Side-chain replacements in a minibinder against ribosomal protein mL53

The target was the large ribosomal subunit protein mL53 from Lipomycetaceae, or possibly one domain of it. Its binding site combined a hydrophobic patch, formed by strand, loop and helix residues, with a positively charged helical flank. The binder was a helical miniprotein of 63 residues. All structures and binding effects described here were predicted by computation, and none was measured.

Target sequence: MMTKYFTSAIVRFDPLSQRKTARIFLARIPPTTRNLIKIRTEFLGKSSTDKPLISVTFRDGKTIDIDPSKESIGDVIERLDRHSRALHLQEQMNS

Starting binder sequence: SEEEEDRDLLDDIRFLEFLIDELEIMRRNGEGENSPDFRRIFIEAKIRLIIAKAKMIKKAARQ

Computed backbone of the complex, before any changes:
């Protein structure tokens, strides 16, 4: 998962749930970049009415919102990496 | 496969370490510390981390 172009992330999830997508997303953020990304976590309890969410904001201000209860971690990474590759190419063209 | 199981175990450990760090920050800031869900999640995360690390040590000892 290419995290270089992430500026912030909001992750709303149940940390004890069987669904792994949000947990693996957080696990895949390298410790070296964790301090560079503003990560806000919101824990869902059993009585919560809020929906699960992964929301990633990139350096260009684009935000991608993902429902981690409906998407696999592989699909999530592919969607995020697609935009990261576009920004990487743009950075190379500007250098 | 054993490589896939090792990755799953590493993902679990990294997540649990992140979760415990976040819960410590929340407790220090006075956020949620009176909630029954906060205490339950904190205790469960610590137990799961101990189990995951013990599994990793066992796997290393078999090689």
């Amino acid at each position: 998962m290419m995290t270089k172009y992430f500026t912030s992330a909001i992750v709303r999830f149940d940390p004890l749930s069987q669904r792994k997508t949000a947990r693996i997303f957080l696990a895949r953020i390298p410790p070296t970049t964790r301090n560079l990304i503003k990560i806000r976590t919101e824990f869902l309890g059993k009585s919560s009415t809020d929906k699960p969410l992964i929301s990633v904001t990139f350096r260009d201000g684009k935000t991608i919102d993902i429902d981690p209860s409906k998407e696999s971690i592989g699909d999530v990474i592919e969607r995020l990496d697609r935009h990261s590759r576009a920004l990487h190419l743009q950075e190379q063209m500007n250098s | 496969s054993e490589e896939e199981e090792d990755r799953d175990l590493l993902d679990d450990i990294r997540f649990l370490e992140f979760l415990i760090d976040e819960l410590e920050i929340m407790r220090r800031n006075g956020e949620g510390e009176n909630s029954p869900d906060f205490r339950r999640i904190f205790i469960e995360a610590k137990i799961r981390l101990i189990i995951a690390k013990a599994k990793m040590i066992k796997k290393a000892a078999r090689q």

In the starting model, the binder's first helix laid Phe15, Phe18, Leu19, Leu23 and Met26 across a surface that included target Phe13, Pro15, Leu26, Thr41 and Phe43. Its second helix met the target loop at Pro15 and Leu16. Each candidate was made from the best design so far, called the reference, and compared with it.

The first candidate carried Leu23Ala, shortening a first-helix leucine that rested against target Phe43. It came out behind the starting design in the prediction, and no reliable bound pose was obtained. Alanine probably could not reach far enough to cover the aromatic ring.

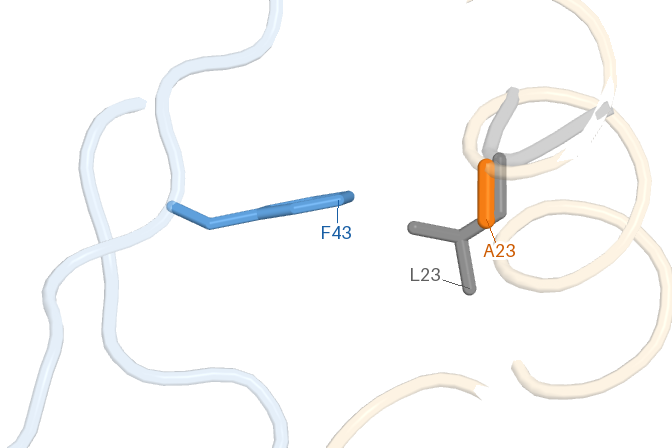
Binder Leu23Ala beside target Phe43, with the old side chain in gray, the new one in orange and target residues in blue. Only one of the repeated predictions is pictured each time, with dashes for its possible hydrogen bonds; the description keeps to bonds found in a majority of the models.

Phe18Tyr added a hydroxyl to a first-helix ring that lay against target Leu26, Arg34 and Thr41. The predicted effect was negative, and the binder's placement became uncertain. The hydroxyl may have crowded the site, or shed water without finding a hydrogen-bond partner.

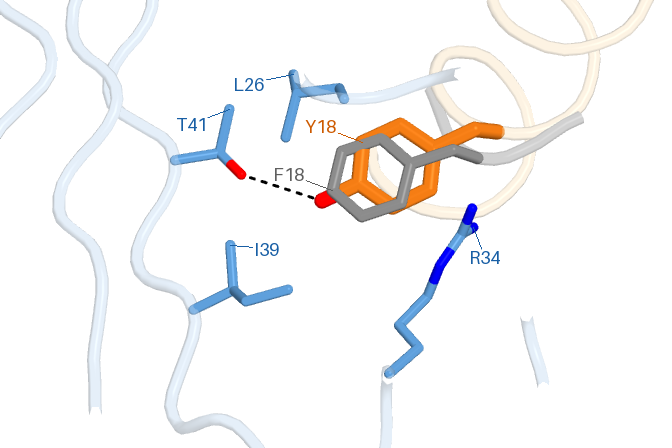
Binder Phe18Tyr with target Leu26, Arg34, Ile39 and Thr41.

Asp11Pro replaced the first-helix aspartate that formed a salt bridge with target Arg28. This candidate fell far behind in the prediction, with no dependable pose. Proline removes the charge and also lacks the backbone amide hydrogen that a helix uses, so either change could have contributed.

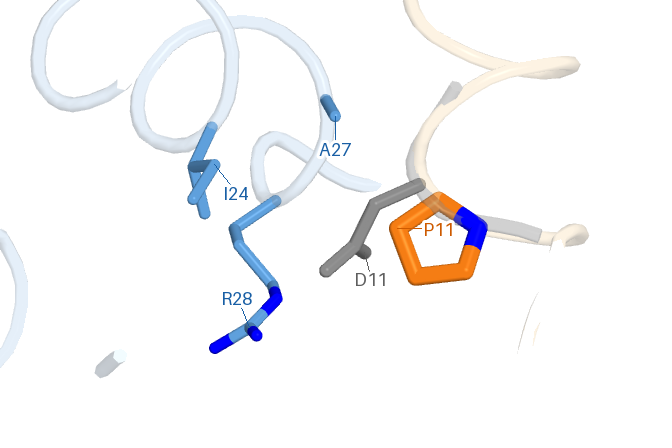
Binder Asp11Pro, laid onto the reference pose, with target Ile24, Ala27 and Arg28.

On the second helix, Arg48Ile replaced an arginine that leaned on target Leu16. The predicted effect was strongly negative, and the complex could not be modelled with confidence. Although isoleucine might seem a natural partner for leucine, its short, branched side chain may have lacked the reach of arginine.

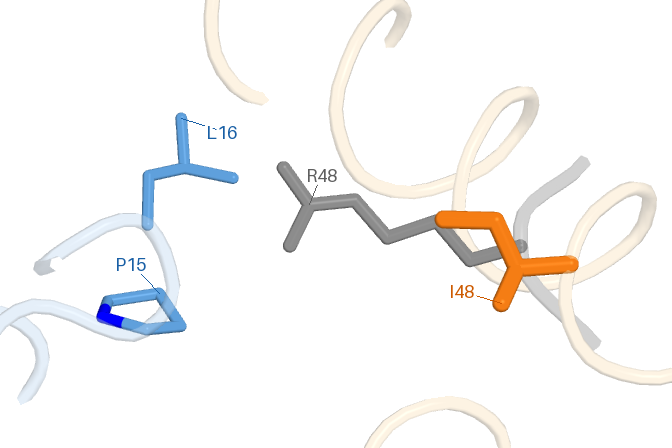
Binder Arg48Ile next to target Pro15 and Leu16.

Phe18Trp enlarged the binder ring that contacted target Leu26, Arg34 and Thr41. The candidate came out behind in the prediction and had no well-defined pose. Together with the tyrosine result, this suggested that the site had little room for anything larger than a phenyl ring.

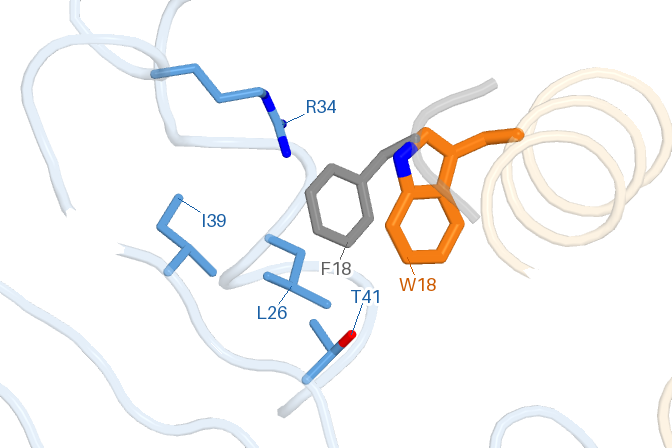
Binder Phe18Trp among target Leu26, Arg34, Ile39 and Thr41.

Phe18Asp exchanged the same ring for a short acidic side chain, near target Arg34 and Leu26. The prediction placed it far behind the reference. No trustworthy contacts emerged, but any attraction to the arginine was presumably outweighed by the loss of nonpolar packing.

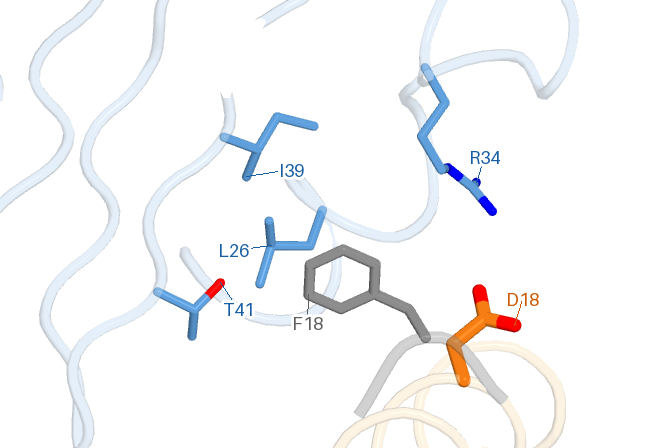
Binder Phe18Asp with target Leu26, Arg34, Ile39 and Thr41.

Phe18Gln put a neutral, polar side chain where the ring had met target Leu26, Arg34 and Thr41. Its predicted effect was also strongly negative, and the pose was unresolved. Because glutamine carries no charge, the missing hydrophobic ring was the likelier common cause of this result and the aspartate one.

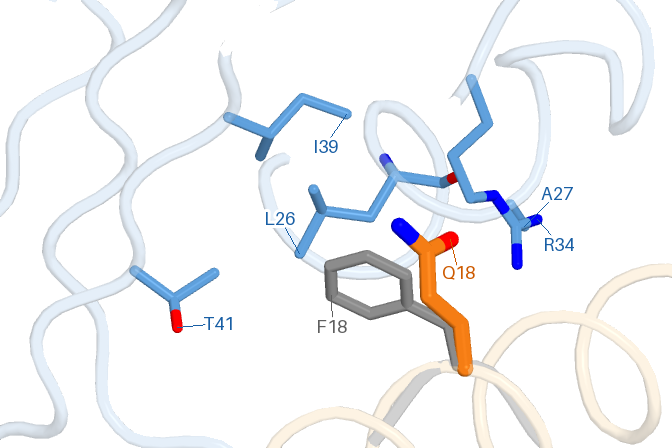
Binder Phe18Gln, laid onto the reference pose, with target Leu26, Ala27, Arg34, Ile39 and Thr41.

Arg7Leu+Asp11Gln+Glu22Met removed three charges from the first helix. Binder Arg7 had sat near the like-charged target Arg28, Asp11 had paired with that arginine, and Glu22 had only grazed target Thr41. The combination came out far behind in the prediction and could not be placed reliably. Losing the salt bridge may have cost more than relieving the repulsion gained, although the replacements were not separated.

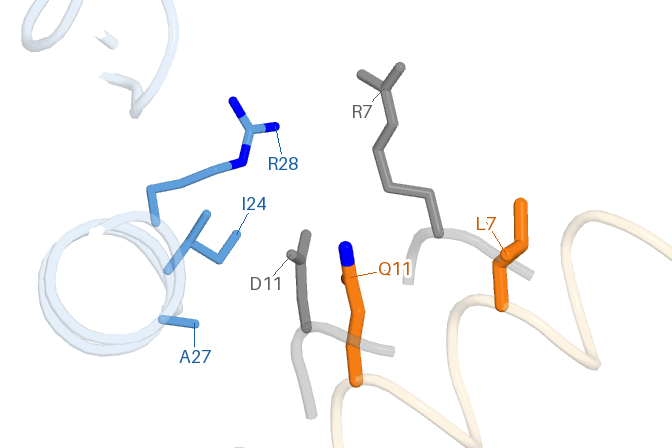
Binder Arg7Leu and Asp11Gln near target Ile24, Ala27 and Arg28.

Asp11Ile made the binder's partner for target Arg28 hydrophobic. A large negative effect was predicted, again without a secure pose. Isoleucine keeps the backbone hydrogen bond that proline loses, so the two results together pointed to the carboxylate as the important feature.

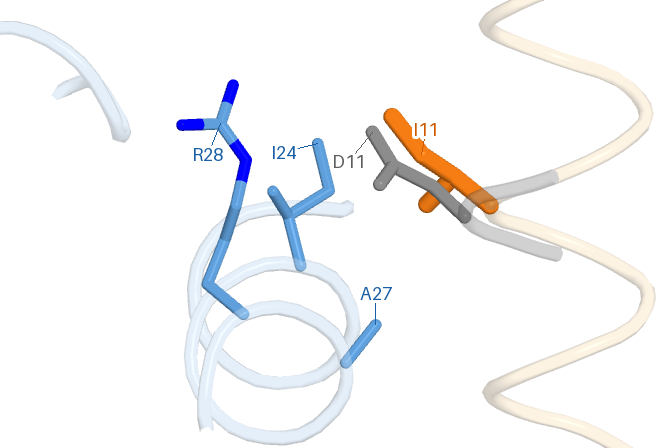
Binder Asp11Ile facing target Ile24, Ala27 and Arg28.

Leu23Lys introduced a positive charge in place of a binder leucine that touched target Phe43. The candidate trailed the reference in the prediction, and its binding geometry was unclear. As with alanine, the likely cause was poorer hydrophobic cover of the ring.

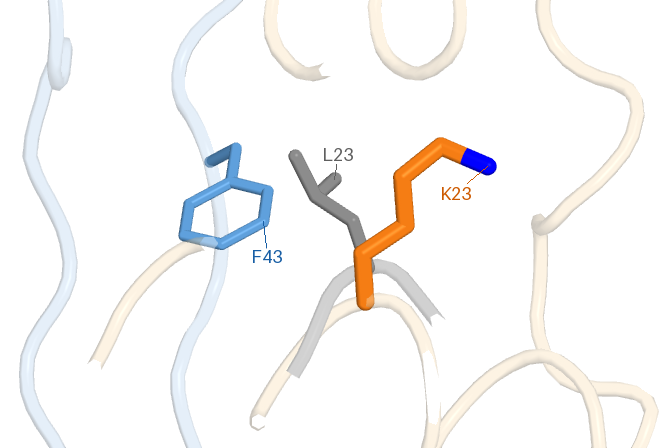
Binder Leu23Lys beside target Phe43.

Arg14Asn+Met26Val+Arg48Tyr altered both helices, at residues that contacted target Ala27, Phe43 and Leu16, respectively. The predicted effect was negative, with no convincing bound arrangement. The shorter asparagine and valine may have fallen short of their partners, but no single replacement could be blamed. The starting design remained the reference.

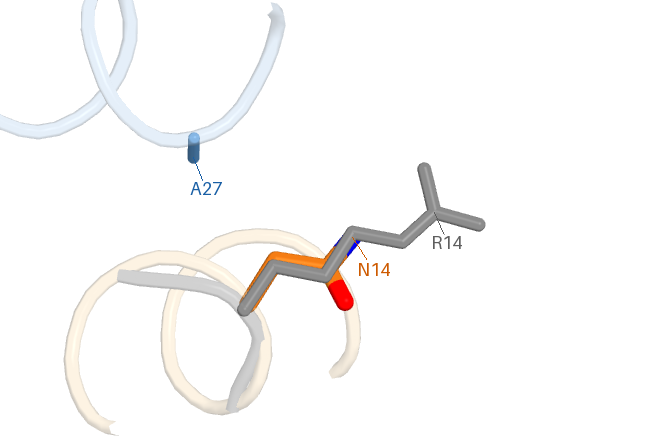
Binder Arg14Asn next to target Ala27.

Leu16Trp enlarged a residue on the binder's first helix that had made no consistent contact with the target. This candidate came out ahead in the prediction and became the reference. The tryptophan lay against target Leu16 and Arg23, while binder Arg48 now sat near the like-charged target Arg23. The broad indole ring probably helped by reaching surface that leucine could not, since it suits both an aliphatic side chain and an arginine.

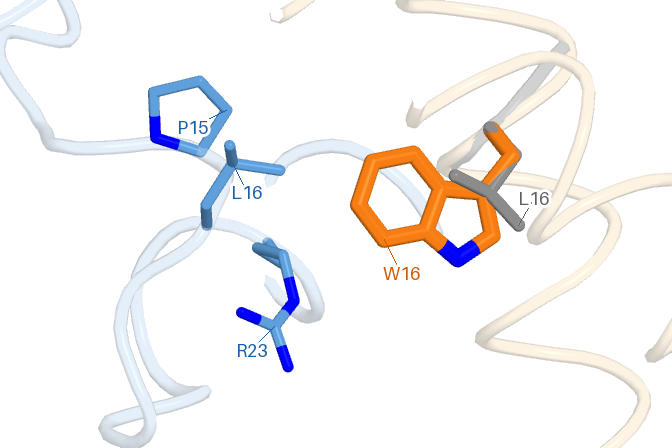
Binder Leu16Trp with target Pro15, Leu16 and Arg23.

With Trp16 in place, Asp21Asn neutralized a first-helix residue that had no stable target contact. The prediction was essentially unchanged, and the replacement was not kept. Asparagine found no steady partner either, which suggested that this charge mattered little to the interface.

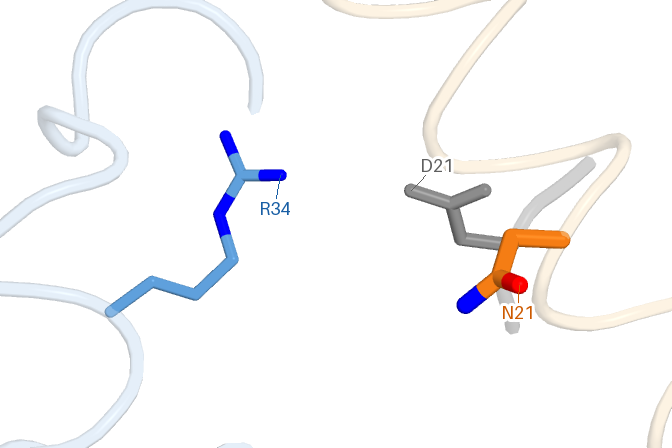
Binder Asp21Asn shown with target Arg34.

Asp37Leu made a second-helix residue hydrophobic where the aspartate had lacked any lasting contact with the target. The predicted effect was positive, and the replacement was carried forward alongside Trp16. Leu37 settled against target Phe43 and Gly45, binder Ile41 gained a contact with Phe43, and binder Arg48 again leaned on target Leu16. Exchanging a carboxylate for leucine probably let the second helix join the hydrophobic cluster around target Phe43.

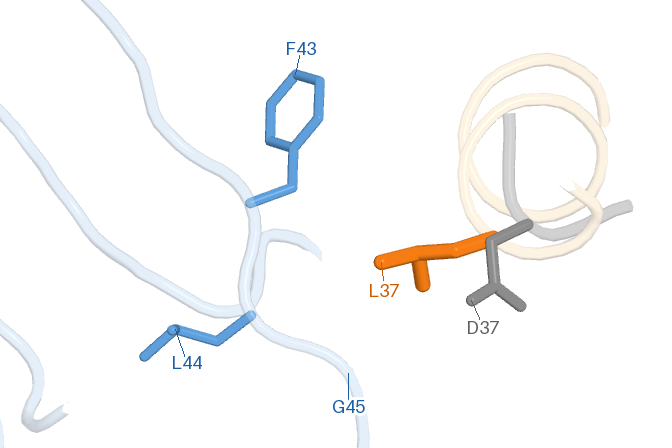
Binder Asp37Leu with target Phe43, Leu44 and Gly45.

Glu2Asp+Asp12Glu+Glu33Ser changed two first-helix residues and one loop residue of the binder. Of these, only Asp12 had been in marginal contact with the target, at Lys20. The candidate came out about level in the prediction and was not retained. The longer Glu12 formed salt bridges with target Lys20 and Arg23, while the other two positions still had no steady partner. Exposed ion pairs compete with water, which may explain the lack of a net gain.

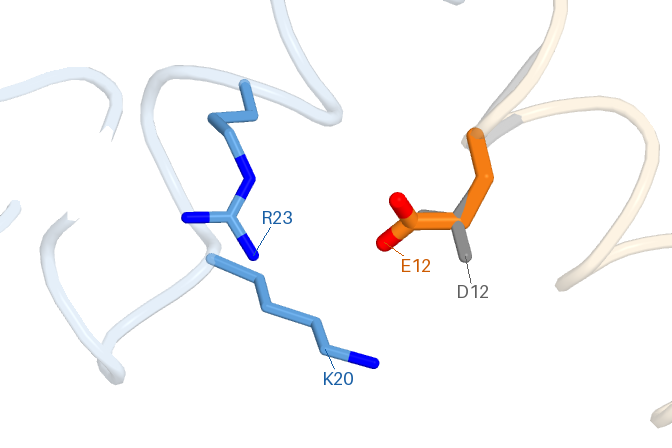
Binder Asp12Glu with target Lys20 and Arg23.

Glu44Gln+Ala45Ser+Ile50Pro lay entirely on the second helix, where Glu44 touched target Leu16 and the other two residues had no persistent target contact. The prediction put this candidate ahead, and all three replacements entered the reference. Gln44 kept the contact with target Leu16, and Ser45 and Pro50 gained none. Binder Trp16 lost its contacts with target Leu16 and Arg23, and binder Arg48 came away from target Leu16. These contacts did not explain the improvement, and proline would ordinarily strain a helix, so no individual replacement could be credited.

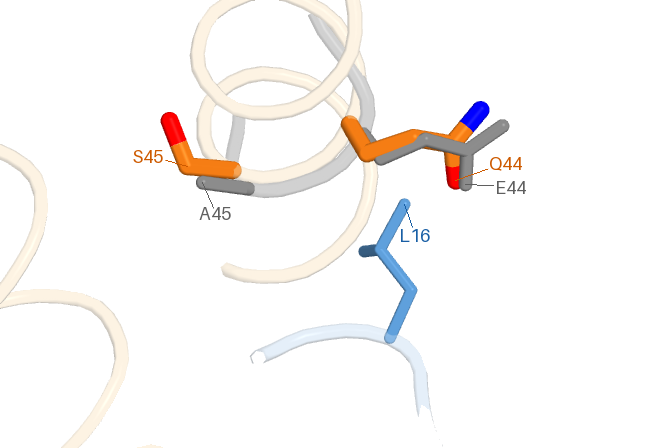
Binder Glu44Gln and Ala45Ser near target Leu16.

Asp11Tyr+Phe15Glu+Leu37Glu changed three separate parts of the interface. Binder Asp11 had paired with target Arg28, Phe15 had nestled among target Phe13, Pro15, Arg23 and Leu26, and Leu37 had covered target Phe43 and Gly45. The predicted effect was strongly negative, and no credible pose remained. Removing a salt bridge while bringing two carboxylates to largely nonpolar surfaces was the probable cause, though the share of each was unknown.

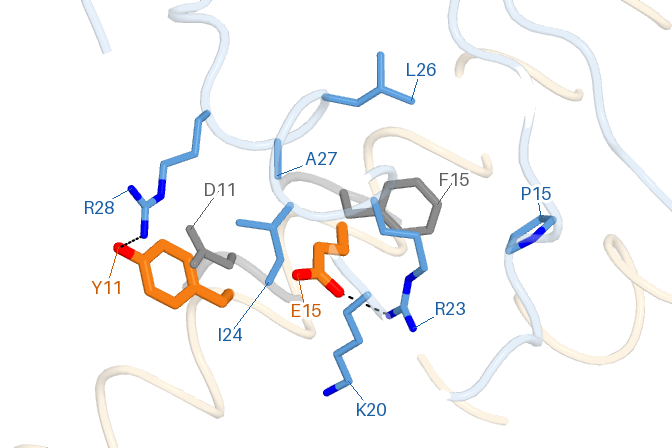
Binder Asp11Tyr and Phe15Glu with target Pro15, Lys20, Arg23, Ile24, Leu26, Ala27 and Arg28.

Phe15Glu+Phe18Ile+Arg48Val replaced both phenylalanines of the first helix, along with the arginine that sat near target Arg23. Binder Phe15 had the contacts just described, and Phe18 by now touched target Leu26, Arg34, Ile39 and Thr41. The candidate dropped far behind in the prediction, with its position on the target undetermined. Any relief of charge repulsion was probably small beside the loss of the two rings flanking target Leu26.

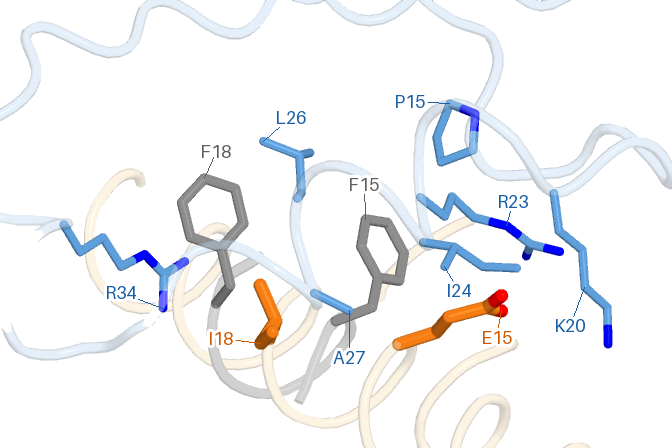
Binder Phe15Glu and Phe18Ile with target Pro15, Lys20, Arg23, Ile24, Leu26, Ala27 and Arg34.

Phe18Glu placed an acid longer than aspartate where the ring met target Leu26, Arg34, Ile39 and Thr41. It came out far behind in the prediction. Glu18 did form a salt bridge with target Arg34, binder Asp8 paired with target Arg28, and binder Asp12 switched from target Lys20 to Arg23. Binder Asp11 also gained a contact with target Ile24, but binder Arg14 and Leu19 lost theirs with target Ala27 and Pro15, respectively. The new ion pairs apparently could not make up for lost hydrophobic packing, in line with the other polar replacements at this position.

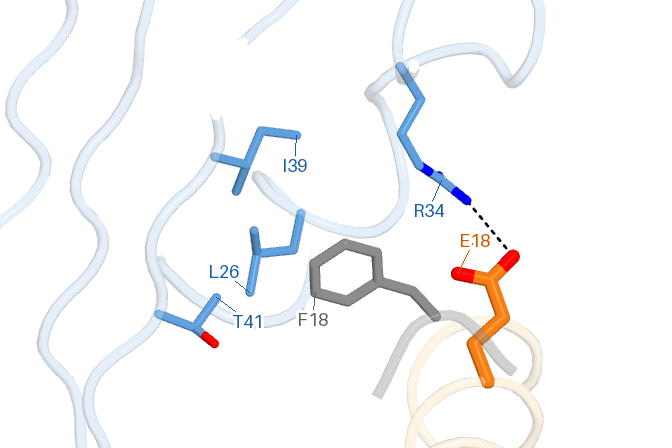
Binder Phe18Glu with target Leu26, Arg34, Ile39 and Thr41.

The best design overall carried Leu16Trp+Asp37Leu+Glu44Gln+Ala45Ser+Ile50Pro. It came out far ahead of the starting design in the prediction, and its interface was modelled with confidence.

Final binder sequence: SEEEEDRDLLDDIRFWEFLIDELEIMRRNGEGENSPLFRRIFIQSKIRLPIAKAKMIKKAARQ

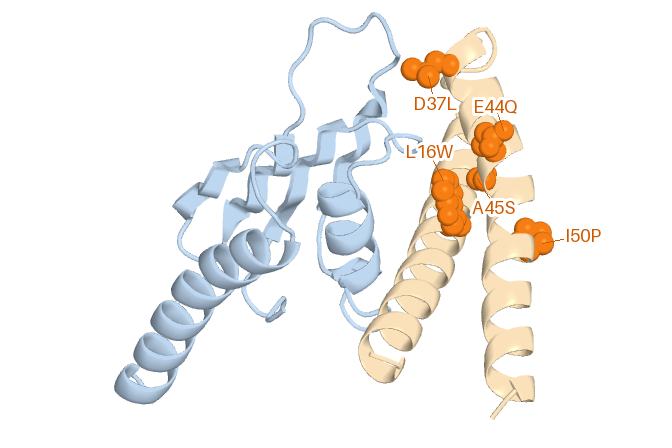
The whole final complex, with the target in pale blue, the binder in pale orange and the side chains that differ from the start as orange spheres.

Taken together, the predictions favored a hydrophobic binder face with acidic residues at its edge. At the center, binder Phe15 and Phe18 flanked target Leu26. Phenylalanine was preferred to every alternative tried at position 18, with larger aromatic rings costing less than polar or acidic side chains, whereas Phe15 was changed only in combinations. Around target Phe43 and Pro15, the modelled interface used nonpolar side chains at binder positions 19, 23, 26, 37 and 41, and single replacements supported leucine at 23 and 37.

At the edge, the predictions favored binder Asp11 opposite target Arg28. Binder Asp12 and Glu22 also paired with target Lys20 and Arg34 in the final model, but candidates that added salt bridges gained nothing overall. Tryptophan was favored over leucine at binder position 16, and arginine over isoleucine at 48, although neither kept its packing contacts in the final model. Gln44, Ser45 and Pro50 were supported only as a group. The predictions argued against removing the acid at position 11, shortening or charging Leu23, and trading a central aromatic ring for a charge, even with a target arginine within reach.